Binding an exposed strand edge on a DUF5615 protein

An exposed β-strand poses a double chemical problem: its backbone needs hydrogen-bond partners, while the greasy side chains around it need cover. Here that strand belongs to a DUF5615 domain-containing protein from Chloroflexota, and a 66-residue minibinder meets it with a strand and a helix. All structures and binding effects are computed, not measured.

Target: MPTSISFLVDENLPLDVAVALRDAGHDVLYVREGEYRGASDEVLWDLAAIQRRILITRDLDFPLRRSPAPAGVILLRVPDTYRRSQIGEVVRNLLAAHDLDQMLGAVTVVRPGYTPRARPIKG

Starting binder: GRIRLIRRKGGNNTFYFIEVEDPDTFSSLALAFFYLIAFAPDEELDEVEERIQEIIKAYNEAMEAQ

Computed backbone of the complex, before any changes:
Amino acid sequence: MPTSISFLVDENLPLDVAVALRDAGHDVLYVREGEYRGASDEVLWDLAAIQRRILITRDLDFPLRRSPAPAGVILLRVPDTYRRSQIGEVVRNLLAAHDLDQMLGAVTVVRPGYTPRARPIKG
Amino acid sequence: GRIRLIRRKGGNNTFYFIEVEDPDTFSSLALAFFYLIAFAPDEELDEVEERIQEIIKAYNEAMEAQ
């Protein structure tokens, strides 16, 4: 079953993200590499929508209510202390953990591992 | 449309997928859930997710009645 999907990788993400996606066989527009470098969030949103790409970003300022929307959105909510290779590994783990069809038509949030609750639950 | 929240683990990270039926725009409710999950403190994330799932169930039931 083909799992190739088109992605748009925001310029604030390291090349390692684009490489991870390309290694998995996906078409990737990495904003930092080409003519869309420095484009506004609105331009990138519209580009991802027109080209039916999943937008991957660390930026919460994208116009999420704007229509038409990209094929999906992935927000990498990871600490600033992550190095480039760690961010690439996050993307590789995302691709391994889930069917890509579930990212189409979805807004996806990636968080670090959580600390278990230590307090009693009320009631 | 209908909304789903799916959680998966991979490596040292947790992935939250908020799926919507209307691909041309994201509903205000789906975006609210997106922000809640994005900003929840680590120690509250399980409870936030549980509450969102309760709201989604009620919302989806209301949408089916239309």

Each variant modifies the best design so far. Residues belong to the binder unless marked as the target's.

1. Does P41T, at a loop proline grazing target R111, weaken binding? Result: Yes, a weaker binder is predicted. Threonine also just grazes R111. Elsewhere, D42 gains target Y114 while N13 loses target Y82, V110 and R111. Proline's rigidity may help set the loop's shape.

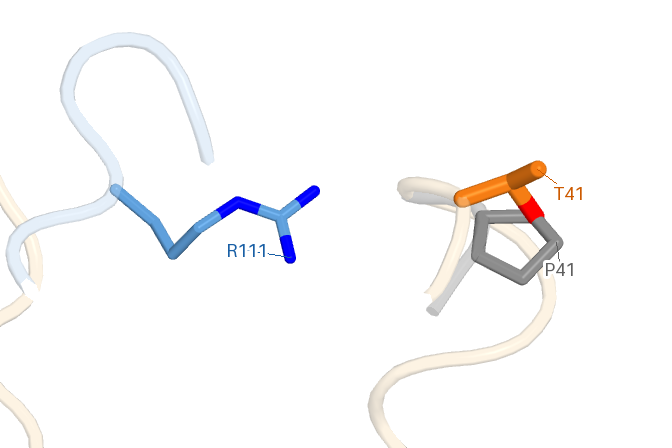
P41T near target R111, with the old side chain gray, the new one orange and target residues blue. These views use one predicted model apiece and draw its polar contacts as dashes; a bond that most other predictions lack is treated as absent in the text.

2. Does G11N, in a loop skimming target N93, strengthen, weaken or preserve binding? Result: Weakens, by this estimate. The new residue's backbone hydrogen-bonds to N93, but N13 loses the same three contacts. The turn may prefer glycine's flexibility.

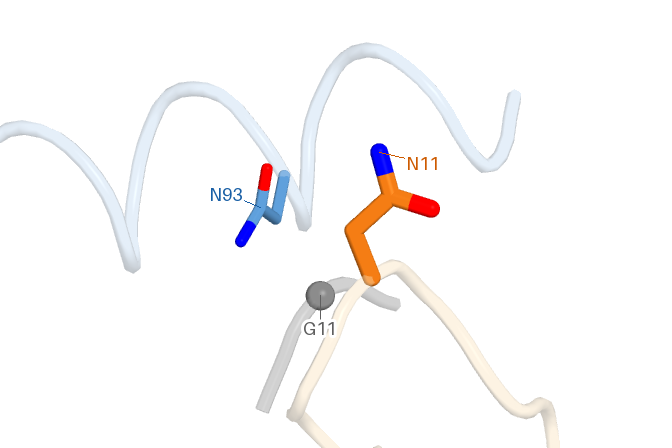
G11N beside target N93.

3. L31, in the first helix, rests against target L64 and R65, while R8 and G11 scarcely reach the target. Does R8Y/G11T/L31Q improve, impair or maintain binding? Result: Predicted to impair it severely. No reliable complex emerges, so contacts cannot identify the culprit.

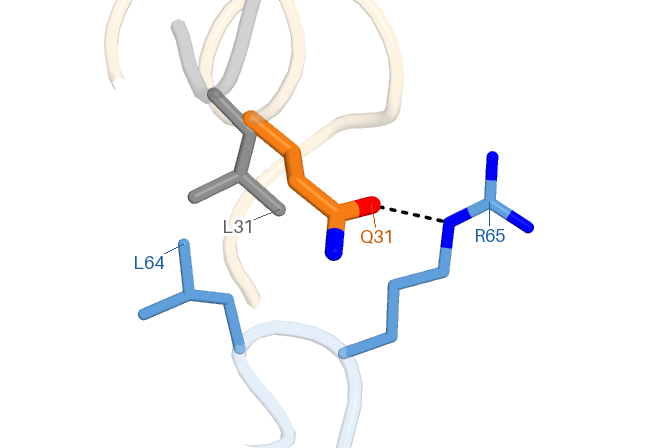
L31Q with target L64 and R65.

4. Y16, in the pairing strand, lies against target R111, and D46, in the second helix, against target Y114. Is G11S/Y16I/D46V a weaker binder? Result: Yes, in the prediction. I16 keeps its backbone bond to target V109 but leaves R111, and N13 again loses contacts, although V46 adds target P116. The three effects cannot be separated.

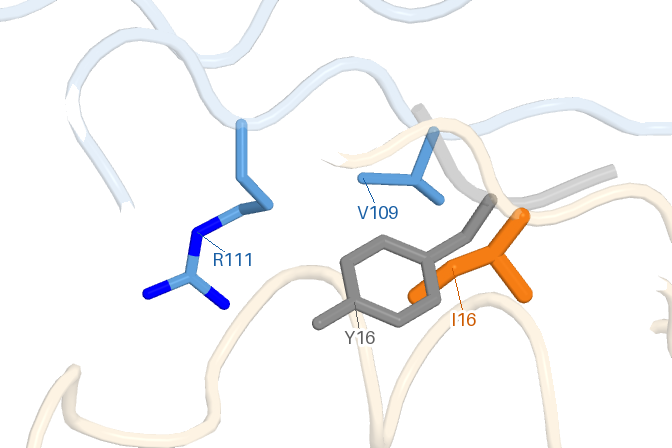
Y16I with target V109 and R111.

5. F15 nestles among target N93, L94, A97 and V110, and I18 pairs with target V107. What does R8Q/F15K/I18L do to binding? Result: Weakens it greatly, by this estimate. The binder has no dependable placement. Putting lysine in a largely nonpolar patch is a plausible but unisolated cause.

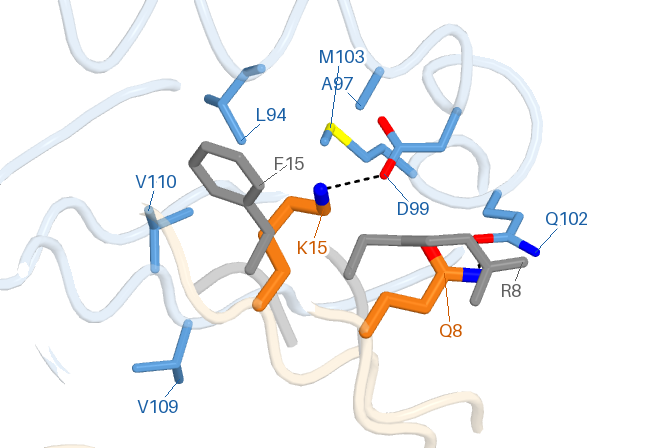
F15K and R8Q with target residues including L94, A97, D99 and V110.

6. Does D42P, removing the second helix's salt bridge to target R111, help or hurt? Result: Expected to maintain binding, and not adopted. Proline leans on target Y114, and T25 gains a hydrogen bond to target S67. The salt bridge appears replaceable.

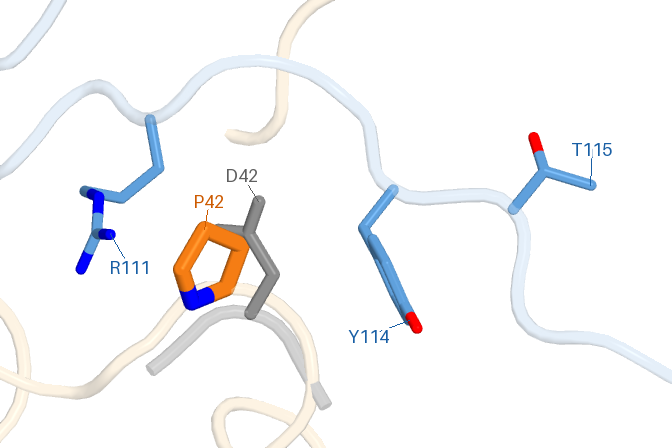
D42P with target R111, Y114 and T115.

7. E19, on the pairing strand, only brushes target Q102, G105 and A106. Does E19K make a weaker binder? Result: Not weaker; predicted stronger, in fact, and carried forward. Lysine hydrogen-bonds to the backbone of target D101 and L104 and lies along Q102 and A106. Its long chain probably delivers a donor to carbonyl oxygens that glutamate cannot satisfy.

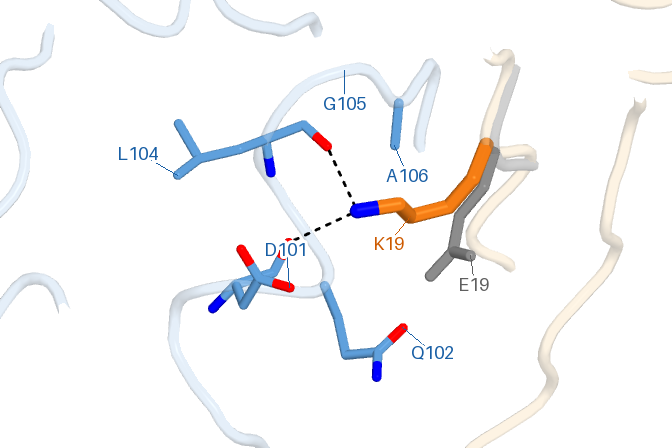
E19K with target D101, Q102, L104, G105 and A106.

8. T14 pairs with target R111, F17 covers target L94, Q102, M103 and T108, and L31 meets target L64 and R65. Does T14I/F17L/L31F strengthen binding? Result: Weakens it, by this estimate. I14 adds target G113, but L17 loses L94, F31 loses R65, and F26 leaves target W45 and V73. Poorer overall packing may be responsible.

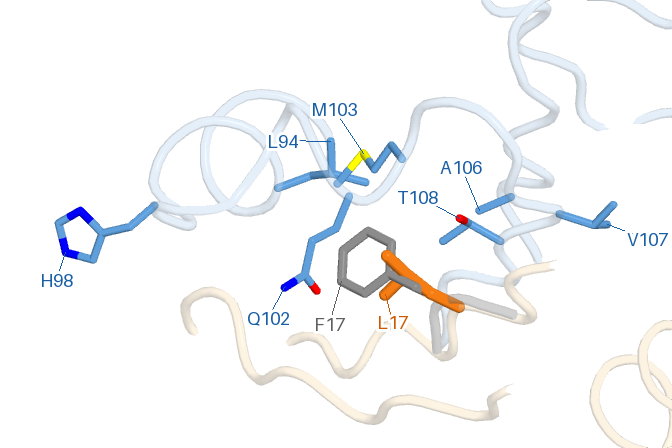
F17L with target residues including L94, Q102, M103 and T108.

9. Does F17H, putting a polar ring against those same target neighbors, improve or impair binding? Result: Predicted to improve it, so H17 joins K19. Histidine gives up target L94 and M103 but hydrogen-bonds to target D99 and T108 while still touching Q102. This partly polar spot seems to reward a ring that both packs and bonds.

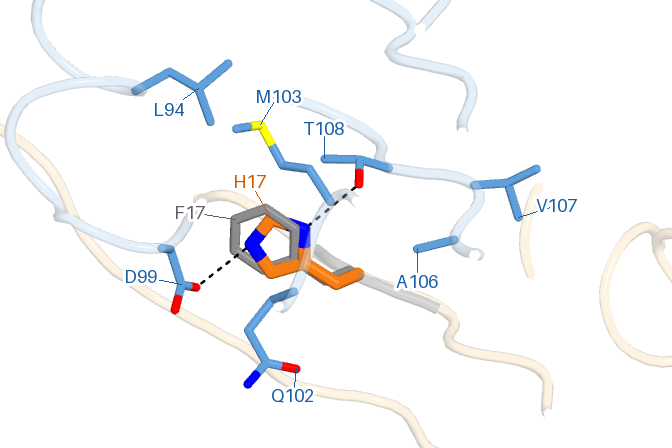
F17H with target residues including D99, Q102 and T108.

10. K19 holds the target backbone, D46 bonds to target Y114 and R117, and E47 grazes R117. Is K19T/D46V/E47D weaker? Result: Yes, as modelled. T19 retains only target A106, V46 touches target P116, and D47 has no lasting contact. Lost polar bonds at either 19 or 46 could explain it.

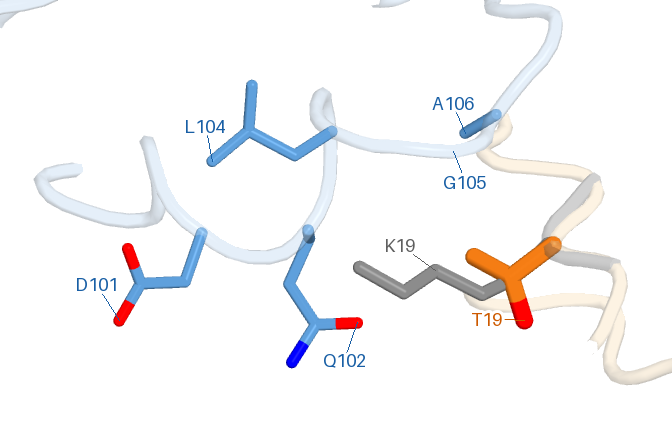
K19T with target D101, Q102, L104, G105 and A106.

11. Loop residue N12 pairs with target G113, while H17 and K19 make their side-chain hydrogen bonds. Does N12Y/H17T/K19F preserve binding? Result: Weakens it, by this estimate. Y12 keeps the pairing and T17 still bonds to target T108, but the bonds to target D99, D101 and L104 disappear, which probably contributes.

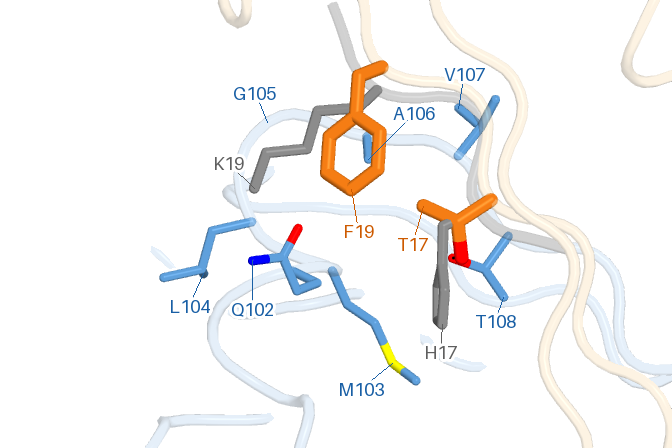
H17T and K19F with target residues Q102 through T108.

12. K9 skims target A97 and T115, and the first helix's F39 covers target L60 and R77. How does K9N/K19P/F39G fare? Result: Predicted to impair binding severely. No trustworthy arrangement is found. Proline can disrupt strands and glycine can loosen helices, but neither is tested alone.

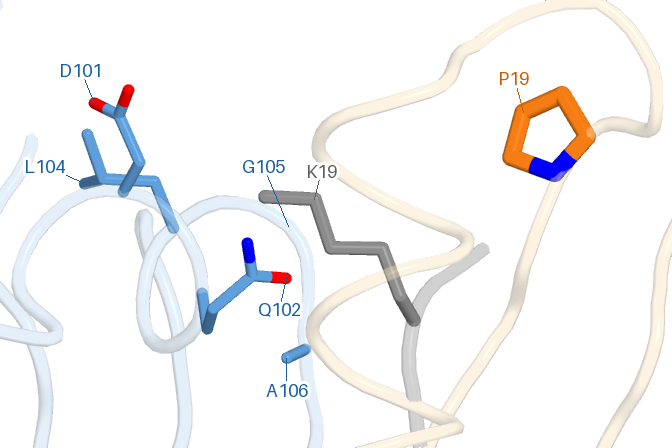
K19P, laid onto the earlier design's pose, with target residues including D101, L104 and A106.

13. Does D42L, another removal of the salt bridge to target R111, weaken binding? Result: Not weaker, just equivalent in the prediction, and not kept. Leucine rests against R111, so nonpolar contact may substitute for charge pairing.

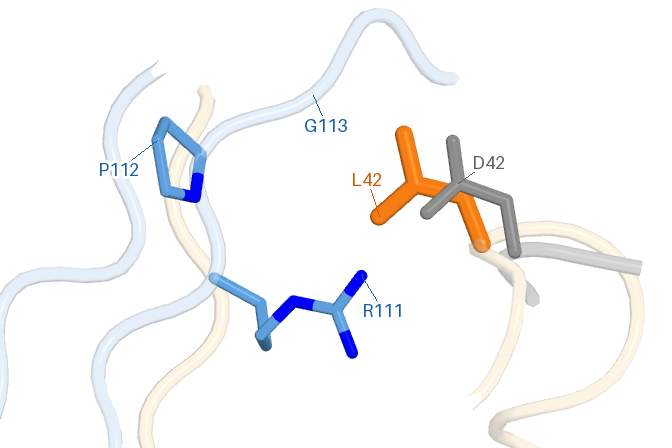
D42L with target R111, P112 and G113.

14. In the first helix, A30 brushes target V107, and I37 contacts target V109 and R111. Does K19Q/A30G/I37M strengthen or weaken binding? Result: Weakens it greatly, by this estimate. M37 keeps its contacts, Q19 bonds to target Q102 instead of D101 and L104, and V20, D24 and T25 lose hydrogen bonds. The combination seems to loosen the strand's end and the following loop.

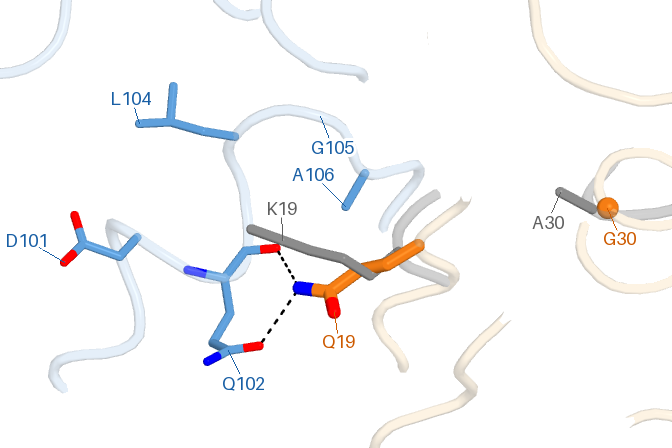
K19Q and A30G with target D101, Q102, L104, G105 and A106.

15. R8 now forms a salt bridge with target D99, as D42 does with target R111, and loop residue D24 bonds through its backbone to target S67 and A69. Does R8E/D24Y/D42L maintain binding? Result: Expected to improve it, and all three are kept. Y24 retains both bonds and adds packing against target P68, L42 meets target P112, and E8 sits near the like-charged D99. Tyrosine against proline is an attractive explanation, though no variant isolates it.

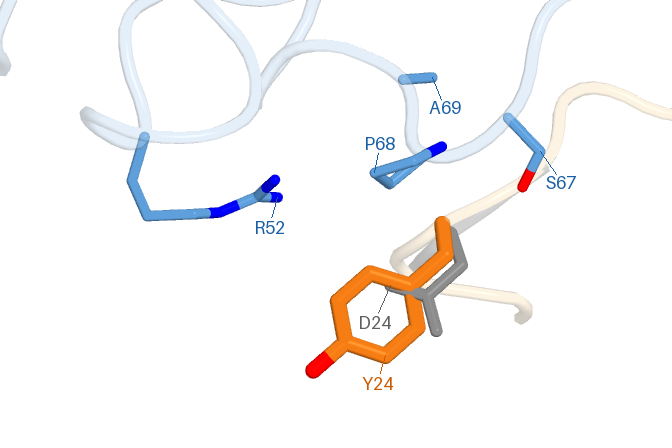
D24Y with target R52, S67, P68 and A69.

16. Does K19V, replacing the lysine bonded to target D101 and L104, make a weaker binder? Result: Yes, weaker as computed. Valine touches only target A106. This lone substitution supports the idea that lysine's reach and donor group matter.

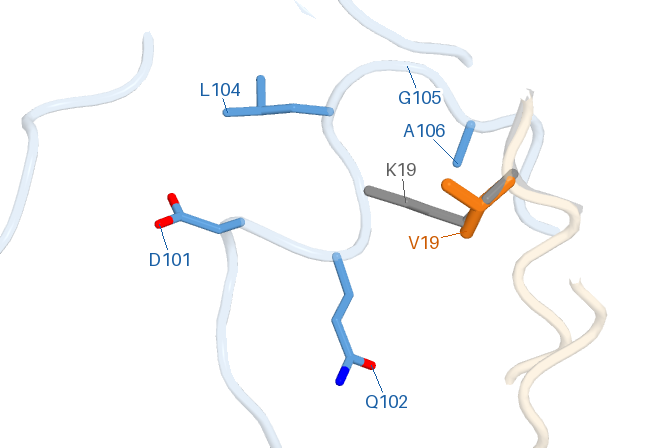
K19V with target D101, Q102, L104, G105 and A106.

17. F34 reaches from the first helix to target L64, L75, V107 and V109. Does F34I preserve binding? Result: Weakens it greatly, by this estimate. Isoleucine retains only V107. Although also hydrophobic, it is probably too short to span the patch.

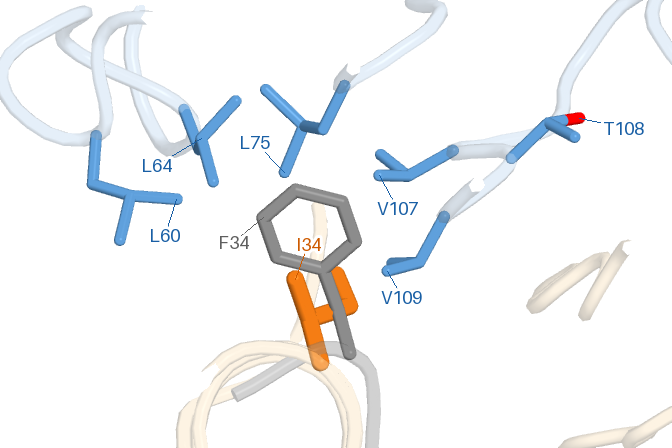
F34I with target residues including L64, L75, V107 and V109.

18. N13 opens the pairing strand against target V90 and V110. Does N13S improve, impair or maintain binding? Result: Predicted to maintain it, and not adopted. Serine only skims those residues, suggesting that their contacts with N13 contribute little.

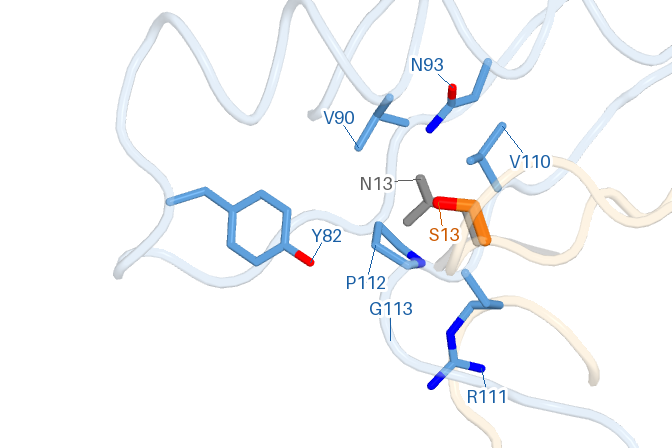
N13S with target residues including V90, V110 and R111.

The best design overall is variant 15, carrying R8E/F17H/E19K/D24Y/D42L. It has a confidently modelled interface and is predicted to bind far better than the start.

Final binder: GRIRLIREKGGNNTFYHIKVEDPYTFSSLALAFFYLIAFAPLEELDEVEERIQEIIKAYNEAMEAQ

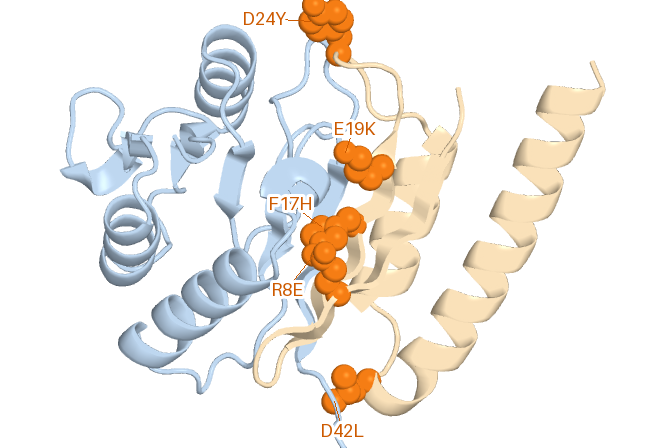
The final complex, with the target pale blue, the binder pale orange and side chains that differ from the start as orange spheres.

What does this target want? The predictions favor a strand whose residues 12, 14, 16, 18 and 20 pair with the target backbone from G113 to G105. Around it, F15, F26 and F34 cover nonpolar surface, with the most direct evidence for a large ring at 34. They also favor a hydrogen-bonding ring at 17, a long lysine donor at 19 and possibly tyrosine at 24. Positions 13 and 42 tolerate the replacements tried.

The predictions argue against shrinking F34, shortening K19, or replacing the loop residues G11 and P41. More tentatively, since these came only in combinations, they disfavor charge at 15, a polar residue at 31, proline in the pairing strand and glycine in the first helix.